# Mutating an antibody against a Micrococcaceae antitoxin-domain protein

The target is a Micrococcaceae protein containing an antitoxin Xre/MbcA/ParS toxin-binding domain, and the sequence used may be just one domain. Its site joins a strand-and-loop segment to neighbouring helices, mixing hydrophobic and acidic side chains.

Target: MEDPEPVMRQLVRIFIDDDTYCPGFQFLAGGQLEPTVVDLFHQAMELKIPHNYFTVWMITPSRELGGARPVDVLTESRAPLRRALEALGRAVGAN

Starting antibody Fv: VH: QVQLVQSGAEVKKPGSSVKVSCKASGGTIKLSIISWVRQAPGQGLEWMGGIIVFLDSANYAQKFQGRVTITADESTSTAYMELSSLRSEDTAVYYCARVDLNDLFTFPFDIWGQGTMVTVSS VL: DIQMTQSPSTLSASVGDRVTITCRASQSGGTSRAWYQQKPGKAPKLLIYKAKTLQSGVPSRFSGSGSGTEFTLTISSLQPDDFATYYCQQSGLTYSTFGGGTKVEIK

A model of the two together, with the target as the first chain:
Amino acid sequence: MEDPEPVMRQLVRIFIDDDTYCPGFQFLAGGQLEPTVVDLFHQAMELKIPHNYFTVWMITPSRELGGARPVDVLTESRAPLRRALEALGRAVGAN
Amino acid sequence: QVQLVQSGAEVKKPGSSVKVSCKASGGTIKLSIISWVRQAPGQGLEWMGGIIVFLDSANYAQKFQGRVTITADESTSTAYMELSSLRSEDTAVYYCARVDLNDLFTFPFDIWGQGTMVTVSS
Amino acid sequence: DIQMTQSPSTLSASVGDRVTITCRASQSGGTSRAWYQQKPGKAPKLLIYKAKTLQSGVPSRFSGSGSGTEFTLTISSLQPDDFATYYCQQSGLTYSTFGGGTKVEIK
Repeated sequence: MEDPEPVMRQLVRIFIDDDTYCPGFQFLAGGQLEPTVVDLFHQAMELKIPHNYFTVWMITPSRELGGARPVDVLTESRAPLRRALEALGRAVGAN
Repeated sequence: QVQLVQSGAEVKKPGSSVKVSCKASGGTIKLSIISWVRQAPGQGLEWMGGIIVFLDSANYAQKFQGRVTITADESTSTAYMELSSLRSEDTAVYYCARVDLNDLFTFPFDIWGQGTMVTVSS
Repeated sequence: DIQMTQSPSTLSASVGDRVTITCRASQSGGTSRAWYQQKPGKAPKLLIYKAKTLQSGVPSRFSGSGSGTEFTLTISSLQPDDFATYYCQQSGLTYSTFGGGTKVEIK
């Protein structure tokens, strides 16, 4: 990596106890970052959605997506994914 | 301080269903996992399943898949566990328990309900 | 599925004894560790989370240790209030598994 700090800001990291993990759904073959995940994660950070909550959302079937998980529709239009992520932001913020 | 209060004891016949409630007082359950754990007389703790409340996403232990349904009603801060096709071996105390989710996931059951005895008489 | 082996299943001890209870998981990583105390007729009570962090109000004679597939609960000097059954737990986001329990009895 040329400058690891900017790449680290793009990485989804899940935290369990004191350990850190990088979910596999964000990587393409060859280790490059999946651009739709990078986009959605950037939006999640703007909405103040924590990494762990974003990760859970990515792997959970969603009514806004017709029962699909976000990870399973990354190659489709991003607009439905962004709308569903806005809904998550409201749910997390309403706490 | 949040407390979990469960519905009262039940006596059921084999083949029927039971639905146990778990009401949170003193707080919301929205950013919580509500889990259900049972304990047969003289036996250990057995996790049945849990619901990630803000995602309306329930997960079940394989042993109970198909017989258990866990739901939550955020407006009343109440979770429910329904177990169907009851057998005598389902006689147990049923507990609800909370995981308070945060930015750093730790998954301890920090608050437990008082337990609900379900007796299945044959 | 993850299996948890907790040992011993029963332990006889006297007040003042050092007590150690061990759990082994069939796999490690991506999981959270906790210990619970249960007295007859009562719900379990959280003692330790994150493997070694004491829950508020838990006496300092309780400690946890371990990583990977093995973790332990230690009571440095057993007190009368500590005669109970203890359970270890391994949890992830969508699952949880308890050990079989250790009953600590008065000798």

Numbering is sequential along each chain. Antibody residues are marked heavy or light, and all others belong to the target. Every structure here is computed, and every binding change reflects a model's judgment of the interface rather than a measurement. Each mutant is built from, and compared with, the best design so far.

## The heavy CDR3 loop

Problem 1. Heavy N102 only grazes Y53. What does heavy N102->P do?

Solution. The mutant ranks worse, and the model cannot place it reliably. Proline restricts the backbone and removes its NH, which may not suit this point in the loop.

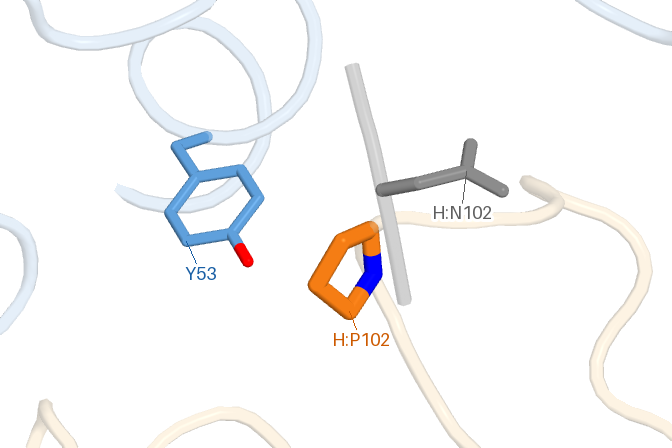
Heavy N102->P near Y53, with the old side chain gray, the new one orange and target residues blue. The close-ups each come from a single predicted structure, whose polar contacts are dashed; the text goes by what most predictions agree on, which may be fewer bonds.

Problem 2. Heavy L104 rests against F15. Heavy F105 lies on N52, Y53 and V56, making backbone hydrogen bonds with F15 and D17. What follows from heavy N102->D, L104->P and F105->Y?

Solution. The predicted effect is positive, and all three mutations are kept. Heavy P104 meets P50 and Y53 and hydrogen-bonds to N52 through its backbone. Heavy Y105 touches F15 and retains the D17 bond, while heavy D102 still grazes Y53. Proline may stiffen the loop usefully, but no single mutation can be credited.

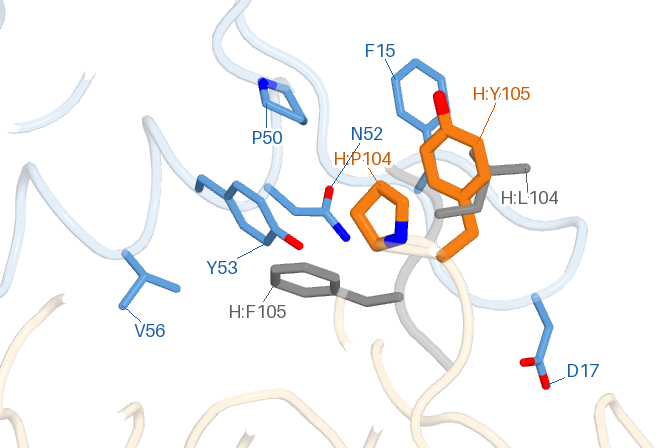
Heavy F105->Y and L104->P with F15, D17, P50, N52, Y53 and V56.

## The light-chain loops and the heavy-chain contacts around them

Problem 3. Heavy D56 forms a salt bridge with R63, light G30's backbone bonds to Y21, and light S32 hydrogen-bonds to D17. How do heavy D56->Y, light G30->A and light S32->L fare?

Solution. They rank far worse, with no trustworthy binding position. Tyrosine lacks the charge for R63 and leucine lacks the hydroxyl for D17, so either loss could contribute.

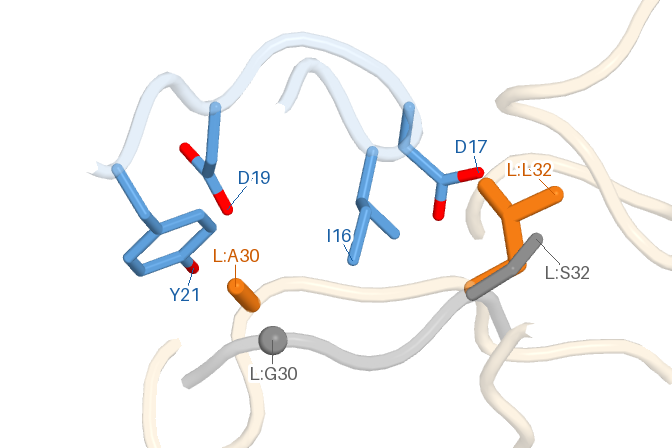
Light G30->A and S32->L, laid onto the earlier pose, with I16, D17, D19 and Y21.

Problem 4. Heavy L31 brushes V92, heavy Y105 engages F15 and D17, and heavy F107 leans on I16. What about heavy L31->I, Y105->F and F107->K?

Solution. This mutant comes out behind in the prediction. Heavy I31 settles against V92 and heavy F105 against N52 and V56, but heavy K107 finds no lasting partner. Heavy P104 also loses P50 and its N52 bond. Lysine is plausibly a poor match for hydrophobic I16, though its effect is not isolated.

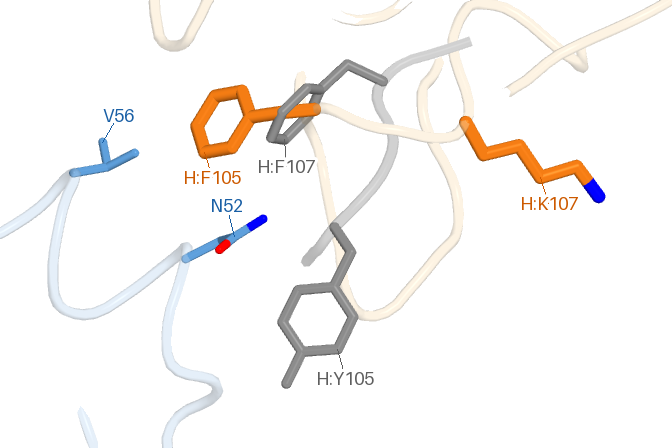
Heavy Y105->F and F107->K with N52 and V56, the old binder laid onto the new pose.

Problem 5. Heavy L101 lies against Y53 and bonds to it through its backbone, while light R33 has a backbone hydrogen bond with D17. What is the effect of heavy L101->Q with light R33->M?

Solution. The pair is predicted to be strongly deleterious, and its placement is uncertain. Possible causes are losing leucine's fit beside Y53 or losing a positive charge near acidic D17.

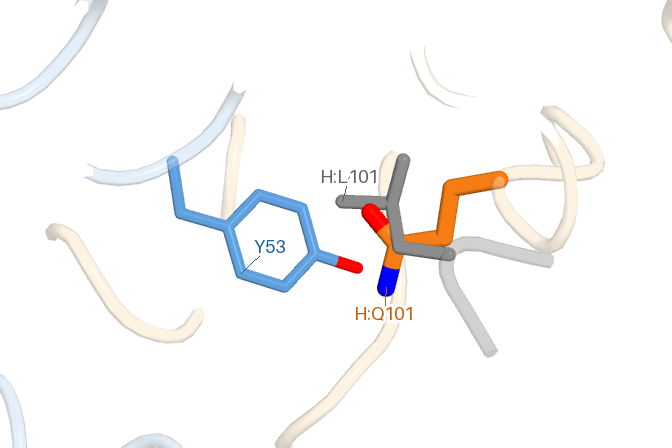
Heavy L101->Q beside Y53, laid onto the earlier pose.

Problem 6. Heavy T106 skims D17, light S32 bonds to it, and light K50 touches it while forming a salt bridge with D18. Where do heavy T106->F, light S32->I and light K50->R rank?

Solution. They rank far worse, and the model settles on no dependable arrangement. Arginine preserves the charge, but all three side chains grow, which may crowd D17 just as its serine partner disappears.

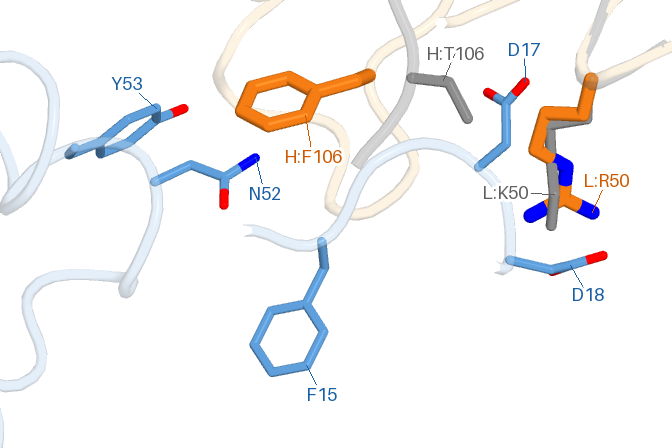
Light K50->R and heavy T106->F, laid onto the earlier pose, with F15, D17, D18, N52 and Y53.

Problem 7. Light K50 sits against D17 and pairs with D18. What does light K50->Y do alone?

Solution. The predicted effect is strongly negative, again without a reliable pose. This acidic loop probably favors lysine's slender, positive side chain over a neutral ring.

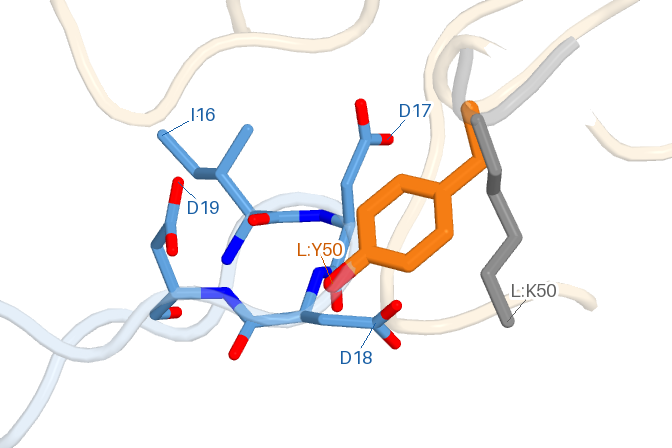
Light K50->Y, laid onto the earlier pose, with I16, D17, D18 and D19.

Problem 8. Light T31 has only glancing contact with I16 and D17. How does light T31->Y compare?

Solution. It ranks worse. Tyrosine makes the same marginal contacts, so they do not explain the decline.

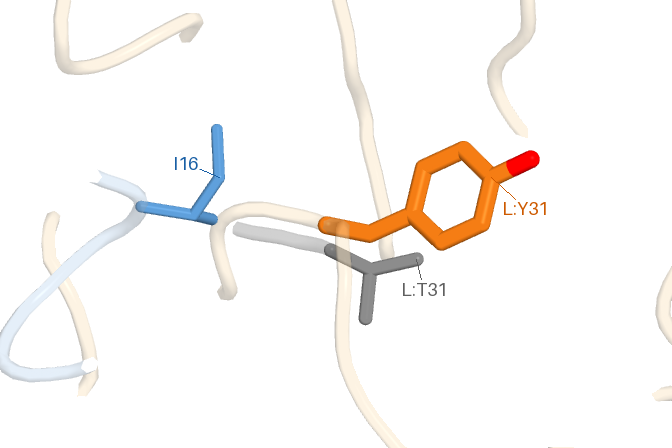
Light T31->Y near I16.

Problem 9. Heavy D100 has no persistent target contact, and light G30 reaches Y21 through its backbone. What happens with heavy D100->P and light G30->I?

Solution. The pair comes out ahead in the prediction and is carried forward. Light I30 nestles against I16 and Y21, a natural setting for a hydrophobic side chain. Heavy P100 stays off the target, but its loop shifts: heavy D103 gains a hydrogen bond to N52, and heavy P104 trades P50 and N52 for F15. Either mutation could be responsible.

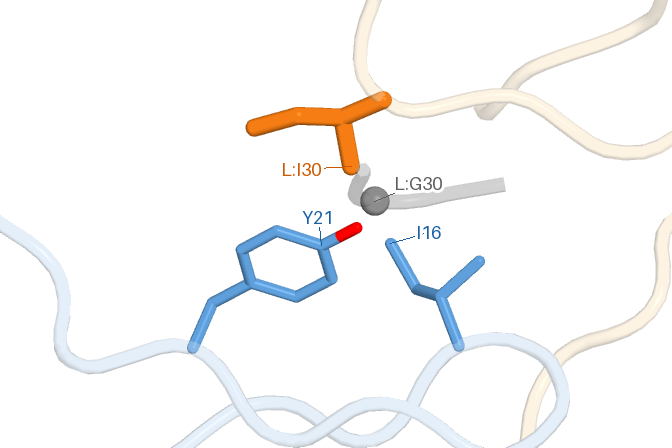
Light G30->I with I16 and Y21.

## The heavy CDR3 tip and the surrounding rim

Problem 10. Heavy D103 now touches and hydrogen-bonds to N52. What does heavy D103->S do?

Solution. The mutant falls far behind in the prediction. Serine holds no stable contact, and heavy Y105 loses both N52 and its backbone bond with F15. The short, neutral side chain probably cannot reach far enough to anchor the loop.

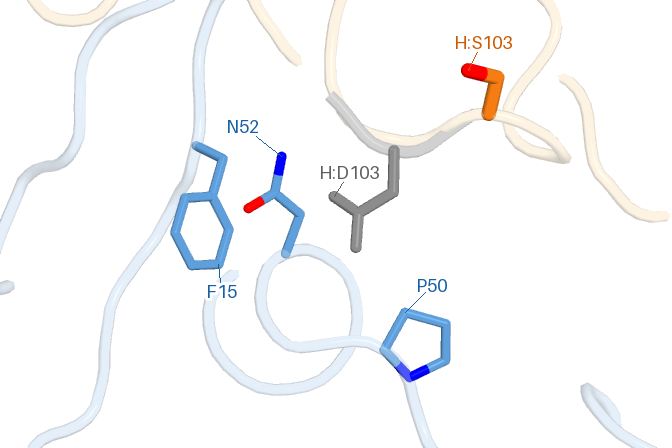
Heavy D103->S with F15, P50 and N52.

Problem 11. Heavy D56 pairs with R63, and light T31 brushes I16 and D17. How do heavy D56->F and light T31->V fare?

Solution. They are predicted to be strongly deleterious. Heavy F56 lies against R63 but cannot form a salt bridge, and light V31 remains marginal. Lost charge pairing would also fit mutant 3, although neither mutant changes heavy D56 alone.

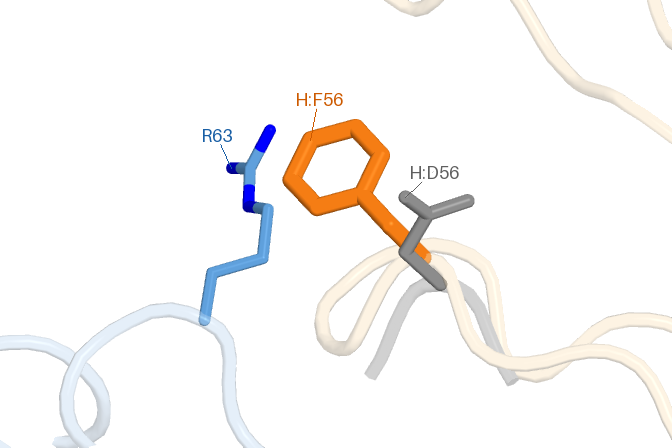
Heavy D56->F beside R63.

Problem 12. Heavy P104 rests on F15, and light L93 on V56. What follows from heavy P104->H with light L93->M?

Solution. The mutant ranks far worse. Light M93 spreads across I14, N52, T55 and V56, but heavy H104 hardly reaches F15. Heavy D103 lets go of N52, and heavy D56 of R63. Removing proline may disturb the loop more than methionine's wider reach can repay.

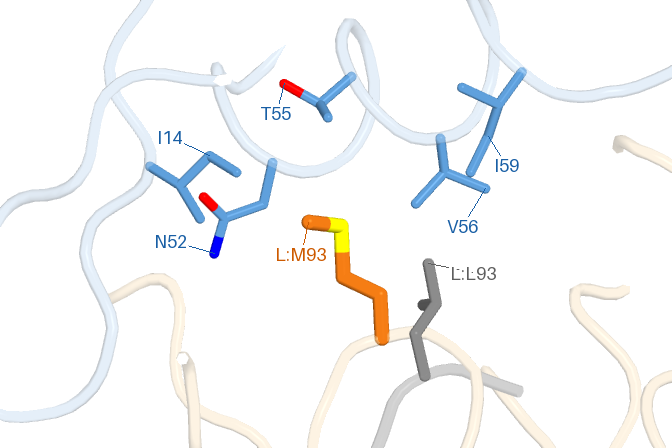
Light L93->M with I14, N52, T55, V56 and I59.

Problem 13. Heavy D103 contacts N52 and hydrogen-bonds to it. What is the effect of heavy D103->E?

Solution. The mutation is predicted to be beneficial and is retained. Glutamate fits against F15, P50, H51 and N52 and hydrogen-bonds to the backbone of H51 and N52. Its extra methylene probably brings the carboxylate within reach of exposed NH groups at the start of the helix. Serine, aspartate and glutamate thus rank in order of length.

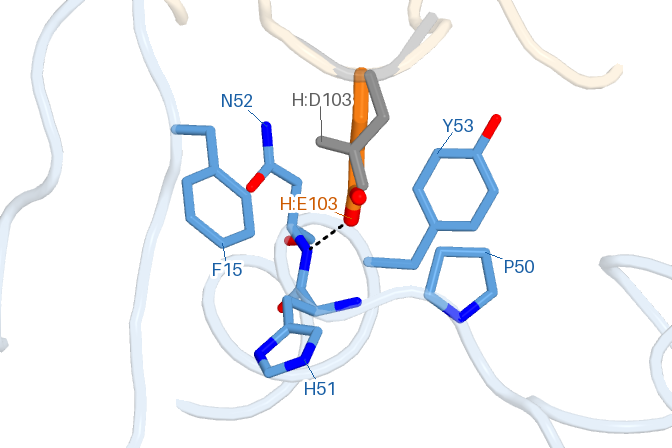
Heavy D103->E with F15, P50, H51, N52 and Y53.

Problem 14. Heavy L101's backbone bonds to Y53, which heavy D102 grazes. What about heavy L101->V with D102->R?

Solution. The predicted effect is strongly negative. Heavy V101 touches Y53 without the hydrogen bond, heavy R102 has no consistent partner, and heavy E103 loses F15 and N52. Valine's branching or the charge reversal may displace the loop.

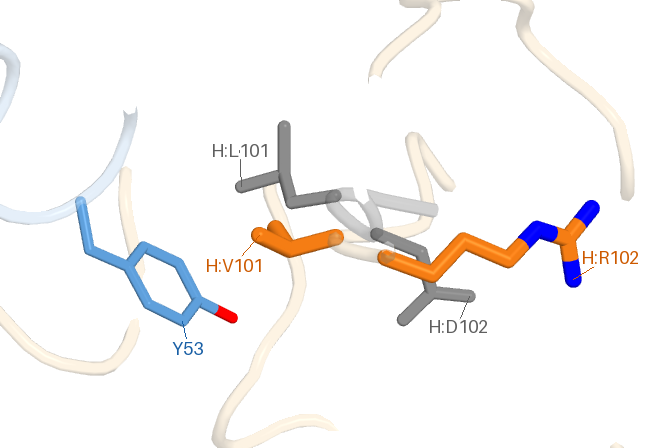
Heavy L101->V and D102->R near Y53.

Problem 15. Heavy P104 contacts F15, and light S32 bonds to D17. How do heavy P104->A and light S32->N compare?

Solution. The mutant ranks far worse and cannot be positioned with confidence. Alanine frees the backbone, while asparagine, though polar, is bulkier than serine. Either might unsettle the fit.

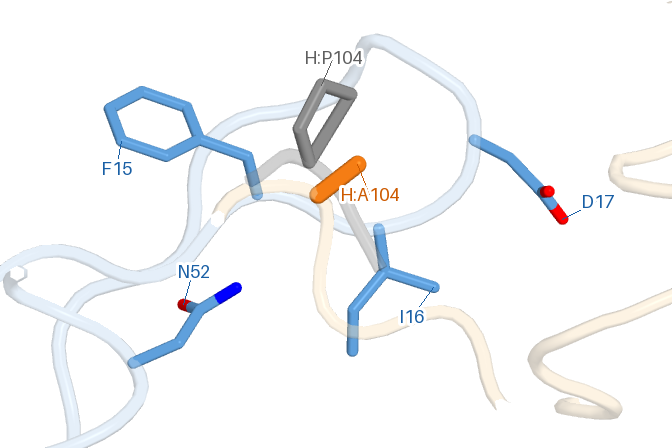
Heavy P104->A, laid onto the earlier pose, with F15, I16, D17 and N52.

Problem 16. Heavy L31 now lies against both Y53 and V92. What does heavy L31->I do alone?

Solution. It comes out far behind in the prediction. Isoleucine keeps Y53 but loses V92, and heavy L101's bond to Y53 disappears. Isoleucine does reach V92 in mutant 4, which also ranks worse, so the cause may be its branching near the backbone rather than that contact alone.

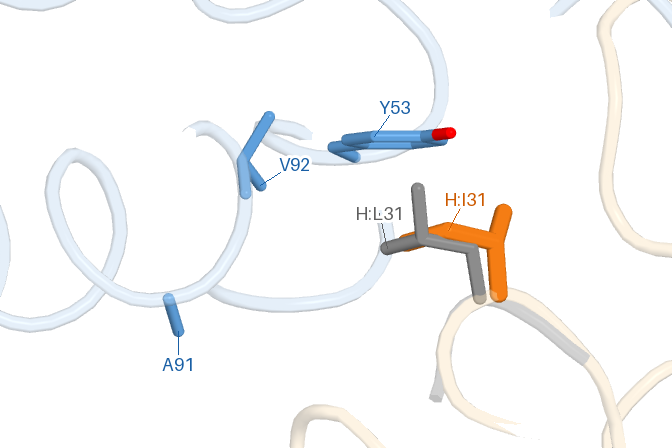
Heavy L31->I with Y53, A91 and V92.

## What the target wants from a binder

Mutant 13 is the best design overall and ranks far better than the start, with a confidently predicted interface. It carries heavy D100->P, N102->D, D103->E, L104->P and F105->Y, plus light G30->I.

Final design: VH: QVQLVQSGAEVKKPGSSVKVSCKASGGTIKLSIISWVRQAPGQGLEWMGGIIVFLDSANYAQKFQGRVTITADESTSTAYMELSSLRSEDTAVYYCARVPLDEPYTFPFDIWGQGTMVTVSS VL: DIQMTQSPSTLSASVGDRVTITCRASQSGITSRAWYQQKPGKAPKLLIYKAKTLQSGVPSRFSGSGSGTEFTLTISSLQPDDFATYYCQQSGLTYSTFGGGTKVEIK

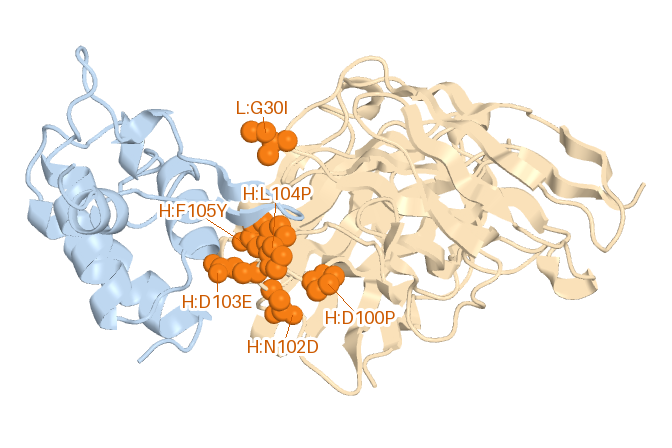
The final complex, with the target pale blue, the binder pale orange and side chains that differ from the start as orange spheres.

At the center, the predictions favor a long acidic side chain at heavy 103 for the H51 and N52 backbone. Beside it, they favor proline at heavy 104 against F15 and an aromatic at heavy 105, where tyrosine covers I14, N52, Y53 and V56 while its backbone pairs with F15 and D17. Heavy L101 adds a backbone bond to Y53.

Hydrophobic side chains cover the flanks: heavy L31 and F54 around Y53 and V92, heavy L55 on V56, W57 and T60, light L93 on V56, and light I30 on I16 and Y21. At the acidic loop, the predictions favor a small hydroxyl at light 32 for D17 and lysine at light 50 for D18.

Single mutations argue against serine at heavy 103, proline at heavy 102, isoleucine at heavy 31, and tyrosine at light 31 or 50. More tentatively, combined mutations argue against enlarging light S32, replacing heavy L101 or P104, or putting an aromatic at heavy 56, although the R63 salt bridge is not among the final contacts.